Engineer: The surface this binder covers is mostly helical, with a few loop residues, and belongs to a bacterial DUF4287 domain-containing protein.

The target sequence is MTTQPMTGNPASPAPKGPASYFPSIEKTYGQPIEHWIGLVREQHAAGTVRHGELVAWLKTEHGLGHGHANAVVAHTLGLIKAEA

The starting design, a 94-residue minibinder, is NELFEDVRELIEDSIKDSKDPEFREVLEDILEEVEEHRYDKNLRRVLRRIMDEKRPRLRKIAARLAEKGEEDAVAFIEALFVFFGIQIDAEEED

Backbone model:
């Protein structure tokens, strides 16, 4: 049941983590989620590696809300860790 | 101690930002438990236990906030699970 699609109103698995809120971020700020991930990757590569610093940067320089900034940063750091 | 400081900073900032009393209460409980284990050499095991215990309540809060259209707050709750998962996984490597 959890992963089996159905016509009309599928009983899809409830996404946990980033997929559940990416549409909200894209709608609010008018850019695809990859845009925000890319910005965080660039800052991380430039030496800003701590979660709190990256969150503050997104809020100050790009005007993201607190929850959205935390979500983008947490997701991106998870990607970076998985790629290492 | 870097783990403790990162966790404390995240939770404290979120308590200050939270407008939902039930969510703030859960965050305060998490912070208190983390602080009780500040110097525990098995802090990651404590974090795993805390998250396992709080997950059902956090999921219910997230569902309620989603029904109210509080999308920023929902995103934050999901970010907690991601953040804690990263920290816990970092220490499971030998």
């Amino acid at each position: 049941m959890t992963t089996q699609p159905m016509t009309g109103n599928p009983a899809s698995p409830a996404p946990k983590g980033p997929a559940s809120y990416f549409p909200s971020i894209e709608k609010t700020y008018g850019q695809p989620i990859e845009h925000w991930i890319g910005l965080v990757r660039e800052q991380h590569a430039a030496g800003t590696v701590r979660h709190g610093e990256l969150v503050a940067w997104l809020k100050t320089e790009h005007g993201l809300g607190h929850g959205h900034a935390n979500a983008v940063v947490a997701h991106t750091l998870g990607l970076i860790k998985a790629e290492a | 101690n870097e783990l403790f400081e990162d966790v404390r900073e995240l939770i404290e900032d979120s308590i200050k930002d939270s407008k939902d009393p039930e969510f703030r209460e859960v965050l305060e409980d998490i912070l208190e438990e983390v602080e009780e284990h500040r110097y525990d050499k098995n802090l990651r095991r404590v974090l795993r236990r805390i998250m396992d215990e709080k997950r059902p309540r956090l999921r219910k809060i997230a569902a309620r906030l989603a029904e109210k259209g509080e999308e920023d707050a929902v995103a934050f709750i999901e970010a907690l699970f991601v953040f804690f998962g990263i920290q816990i996984d970092a220490e499971e490597e030998d």

How do they meet?

Analyst: The binder's fourth helix runs across the target from Y21 and S24, past G67 and H68, to L77. Its first helix reaches target R50 and H66. All structures and outcomes here are computed, and none is measured.

Engineer: What about E71L/V74A? Binder E71 hydrogen-bonds to target S24, while V74 has no lasting contact.

Analyst: This mutant is expected to enhance affinity and becomes the template. L71 lies against target Y21 and S24, A74 meets Y21, and binder E78 and V82 reach target P18. Nonpolar packing around the tyrosine probably helps, though this comparison cannot separate the edits.

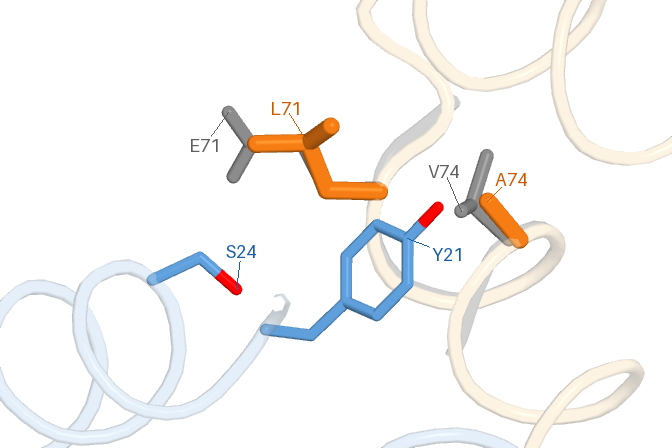
E71L/V74A beside target Y21 and S24, with old side chains gray, new ones orange and target residues blue. Dashes in these pictures mark polar contacts in a single prediction; the discussion ignores those that don't recur across predictions.

Engineer: And L71I/D89N? L71 touches target Y21 and S24, and D89 grazes target K81.

Analyst: It underperforms in silico, so the template stays. I71 keeps only Y21, N89 loses touch, and binder D72 packs less against target H68. Isoleucine's branching near the backbone may fit poorly, but the lost charge could also matter.

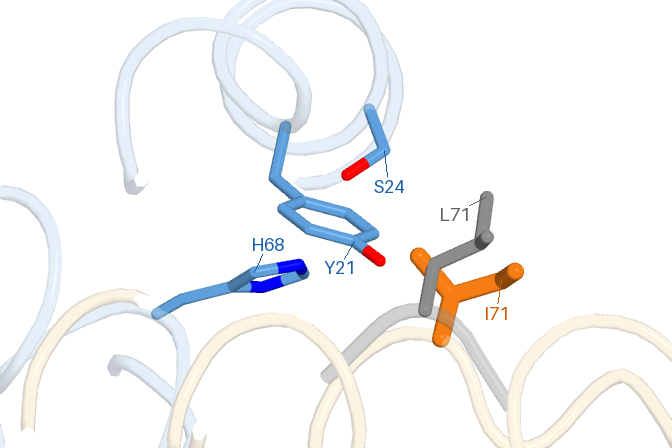
L71I with target Y21, S24 and H68.

Engineer: What does R59Q/L71A do? R59 has no regular partner, and L71 rests on target Y21 and S24.

Analyst: The pair is expected to reduce affinity. Q59 makes no contact, A71 only brushes target S24 and H68, and binder A74 loses target Y21. Alanine is probably too short to replace leucine, although R59Q may contribute.

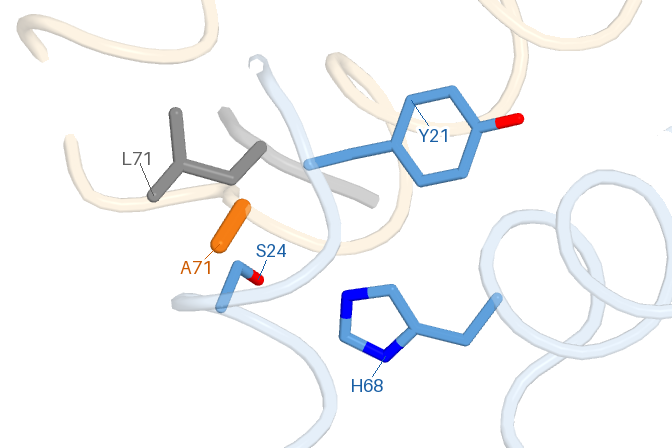
L71A near target Y21, S24 and H68.

Engineer: Take D72T/I86D. D72 lies beside target G65 and hydrogen-bonds to the backbone of G67 and H68, while I86 touches target L77.

Analyst: It underperforms by a wide margin in silico. T72 bonds to H68, but the backbone bonds vanish, and D86 merely skims target K81. Losing a carboxylate suited to backbone amides could be costly, as could putting charge on a nonpolar patch.

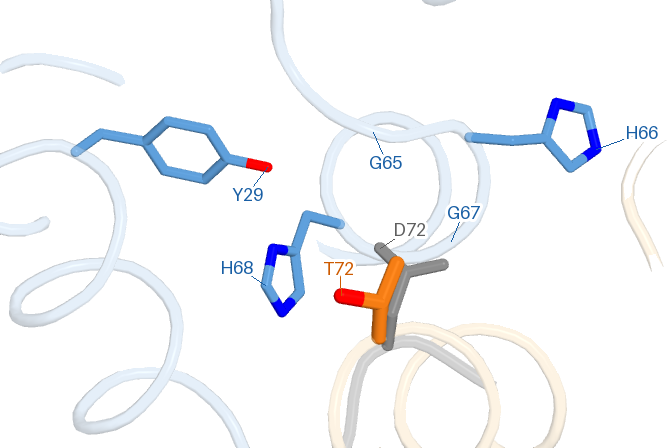
D72T among target Y29, G65, H66, G67 and H68.

Engineer: How about D17A/F83L? D17 sits against target H66, and F83 against target H51.

Analyst: Affinity is expected to fall. A17 keeps H66, and L83 touches target H51, N70 and A74, but binder S14 loses its hydrogen bond to H66 and binder A79 leaves target A71. Those losses, or the missing aromatic ring, may outweigh leucine's wider contact.

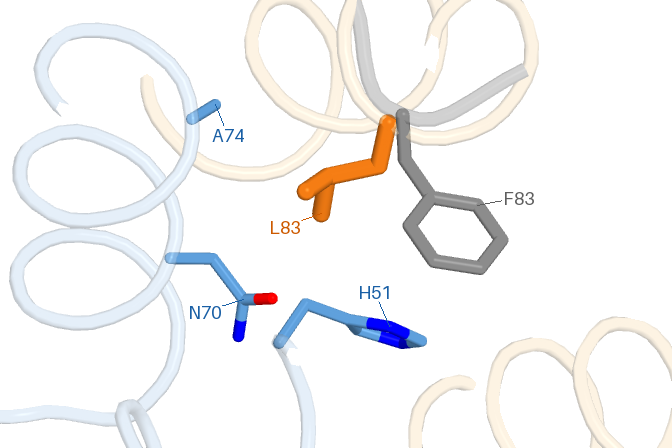
F83L with target H51, N70 and A74.

Engineer: And F83R/D89L, where F83 meets target H51 and D89 just reaches target K81?

Analyst: This one underperforms in silico. Both contacts persist, but hydrogen bonds from binder S14 to target H66 and binder E78 to target G17 disappear. H51 may prefer an aromatic neighbour, though neither replacement of F83 comes alone.

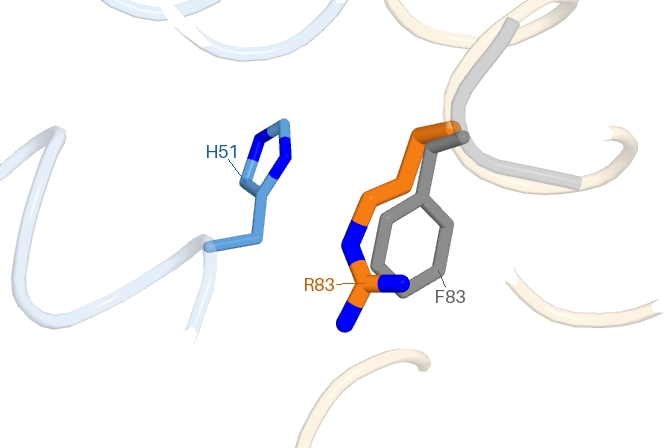
F83R beside target H51.

Engineer: What happens with A73S? A73 makes no consistent target contact.

Analyst: Predicted affinity is essentially unchanged, and the edit is left behind. S73 also stays off the target, which probably explains the tolerance, though binder I86 picks up target G78.

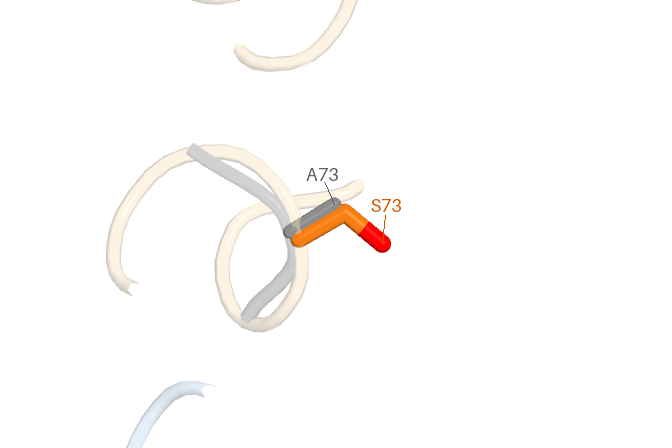
A73S, with no target residue near enough to draw.

Engineer: Consider E9L/G85K. E9 forms a salt bridge with target R50, and G85 has no stable partner.

Analyst: The mutant outperforms in silico and is the new template. Neither new residue holds a target contact here, but binder E2 takes up a salt bridge with R50. Replacing glycine may steady the fourth helix, though the contacts don't settle which edit helps.

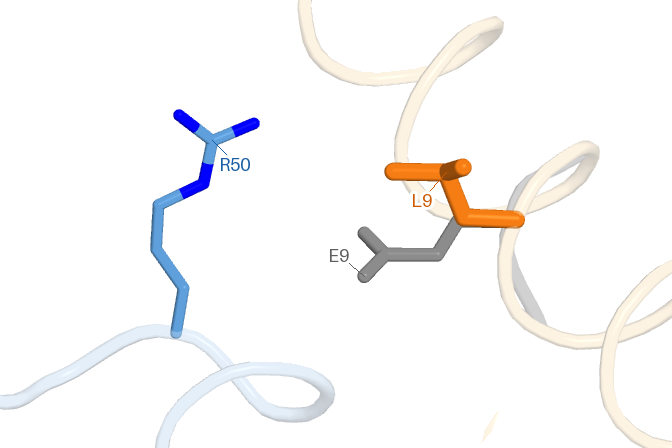
E9L near target R50.

Engineer: What of R45E? R45, on the binder's third helix, doesn't engage the target.

Analyst: It performs about the same in silico and isn't kept. E45 stays clear too, so the charge reversal probably lies too far away to matter.

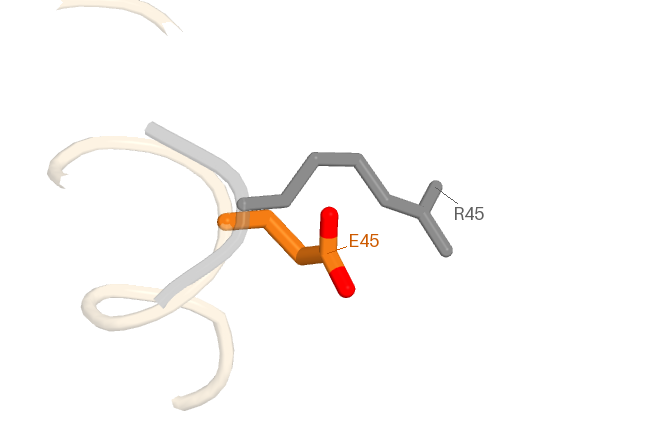
R45E, with no target residue within drawing range.

Engineer: And F76N? The phenylalanine lies against target H66, G67 and N70.

Analyst: This edit is expected to enhance affinity, and it joins the template. N76 gives up H66, keeps G67 and hydrogen-bonds to N70. A compact amide seems to suit this polar spot better than a large ring.

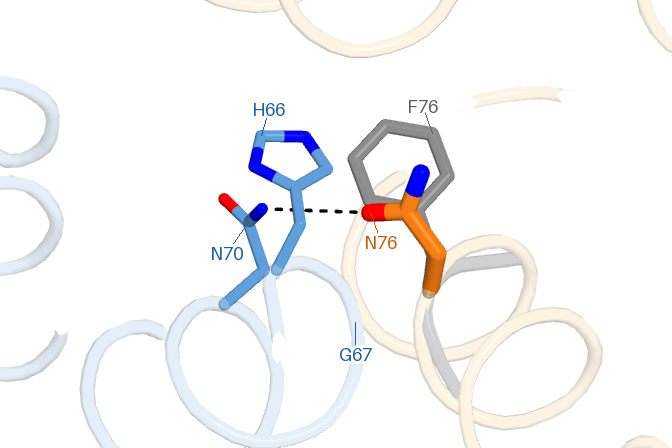
F76N with target H66, G67 and N70.

Engineer: How does D89E fare? D89 has only a glancing contact with target K81.

Analyst: No real change in affinity is expected, so D89 stays. The longer acid still only grazes K81, suggesting a peripheral position.

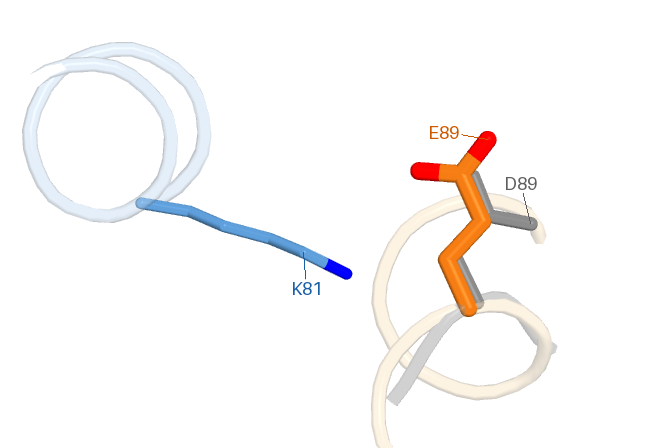
D89E near target K81.

Engineer: What about A74V, which restores the starting residue? Binder A74 touches target Y21.

Analyst: A large drop in affinity is expected. V74 holds no contact, binder L71 loses Y21, and binder E78 loses target P18, although binder A75 gains target H68. Valine's bulk probably keeps the helix from settling against the tyrosine. This isolates the value of alanine in the current template.

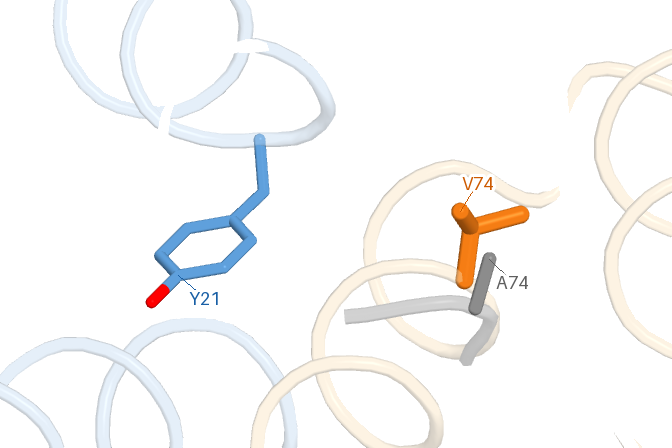
A74V beside target Y21.

Engineer: And I86L/D89E? I86 rests on target L77 and G78, and D89 brushes target K81.

Analyst: It comes out level with the template in silico and isn't adopted. Both new residues keep those contacts. Since D89E alone is neutral, this patch apparently accepts either leucine or isoleucine.

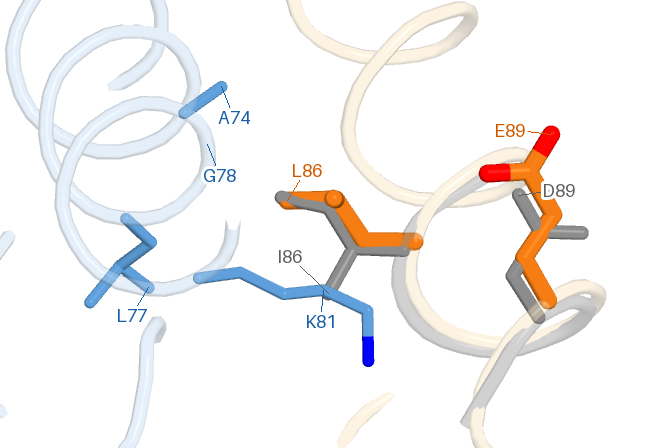
I86L/D89E with target A74, L77, G78 and K81.

Engineer: Take L10S/N76G. L10 lightly touches target H51, H66 and N70, while N76 meets target G67 and bonds to N70.

Analyst: The combination underperforms in silico. S10 skims only H51 and G76 only G67, though binder D72 gains a bond to target H68. The lost N70 bond may be responsible, but both edits could also loosen the binder's helices.

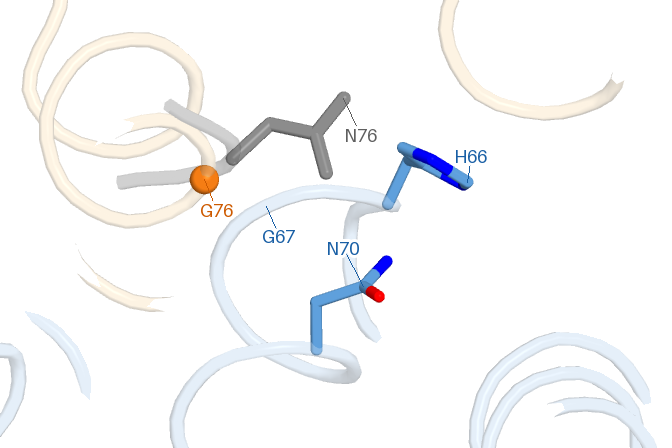
N76G near target H66, G67 and N70.

Engineer: What does D6T/D72Y do? D6 forms a salt bridge with target R50, and D72 bonds to the backbone of target G67 and H68.

Analyst: It is expected to reduce affinity sharply. The binder cannot be placed reliably, so new contacts are unknown. Two acidic anchors go at once, and tyrosine may be too bulky to approach that backbone.

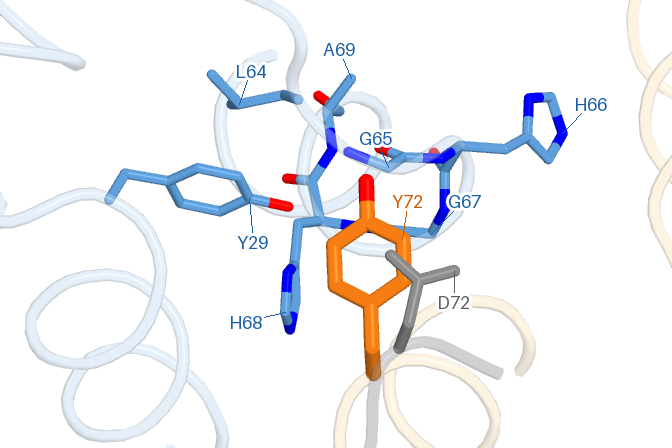
D72Y, laid onto the earlier design's pose, among target Y29 and L64 through A69.

Engineer: And D72S/A79W? D72 holds that same backbone, and A79 sits against target N70 and A71.

Analyst: In silico it underperforms badly, with no dependable binding arrangement. Serine lacks the carboxylate, and tryptophan probably overfills a close contact between helices. Either could account for the result.

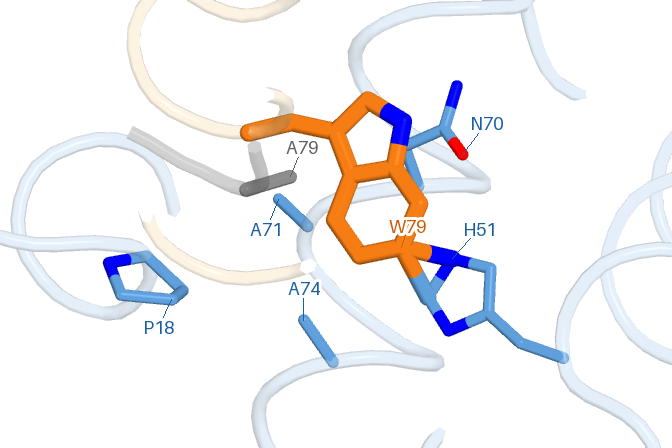
A79W with target P18, H51, N70, A71 and A74.

Engineer: How about A75R? A75 touches target Y21.

Analyst: Much weaker affinity is expected, and the binder's position becomes uncertain. A long, charged side chain likely has no room where alanine fits against the target.

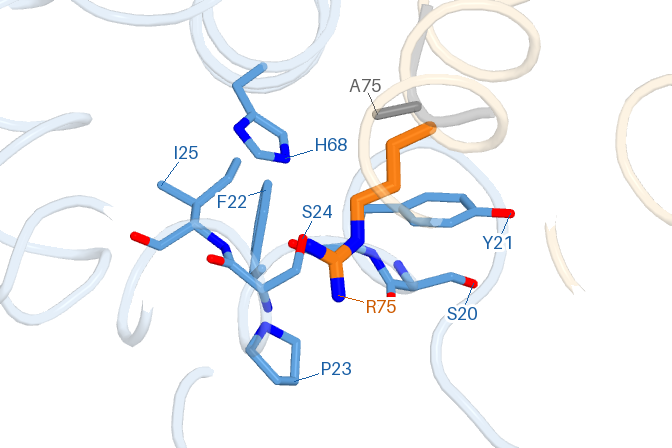
A75R, laid onto the earlier design's pose, near target S20 through I25 and H68.

Engineer: What about A62L, on the third helix? A62 just brushes target Y21.

Analyst: It neither gains nor loses appreciably in silico, so the template stands. Leucine also only grazes Y21, so the extra bulk seems to add little useful packing.

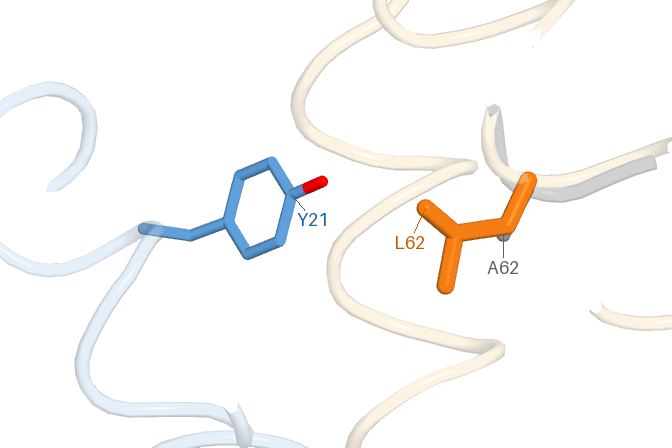
A62L near target Y21.

Engineer: And V82W? V82 meets target P18 and A74.

Analyst: The edit is expected to reduce affinity. W82 keeps both and adds target G17, but binder E78 loses P18 and binder I86 loses target L77. The large ring may prop its neighbours away from the surface.

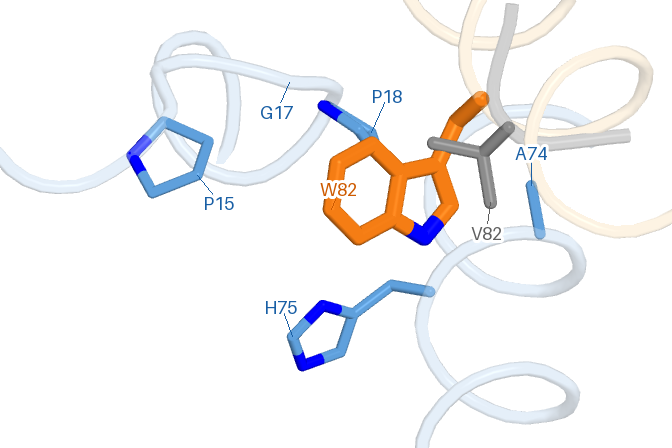
V82W among target P15, G17, P18, A74 and H75.

Engineer: Which design is best overall?

Analyst: The template carrying E9L/E71L/V74A/F76N/G85K, which far outperforms the start in silico and has a confidently predicted interface. In that model, binder L9 touches target G52, while binder E2 rests against target R50 and D6 supplies the salt bridge.

Its sequence is NELFEDVRLLIEDSIKDSKDPEFREVLEDILEEVEEHRYDKNLRRVLRRIMDEKRPRLRKIAARLAEKGELDAAANIEALFVFFKIQIDAEEED

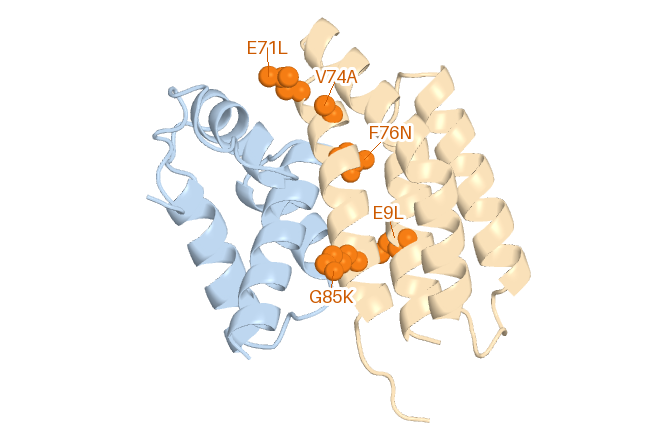
The final complex, with the target pale blue, the binder pale orange and side chains that differ from the start as orange spheres.

Engineer: So what does this target want from a binder?

Analyst: The predictions favor a closely seated fourth helix, with alanines at binder positions 74 and 75 against target Y21 and leucine at 71 alongside. They favor asparagine at 76, bonding to target N70, and a modest nonpolar residue such as valine at 82, over target P18 and A74. Either isoleucine or leucine serves at 86, against target L77 and G78.

They also support keeping binder D72 on the backbone of target G67 and H68, A79 against target N70 and A71, F83 beside target H51, and D6 paired with target R50, although those positions change only in paired edits. Binder positions 45, 62, 73 and 89 tolerate their single edits without predicted benefit. Above all, the predictions argue against added bulk at 74, 75 and 82, and probably 79, where a larger side chain appears to cost the surrounding fit.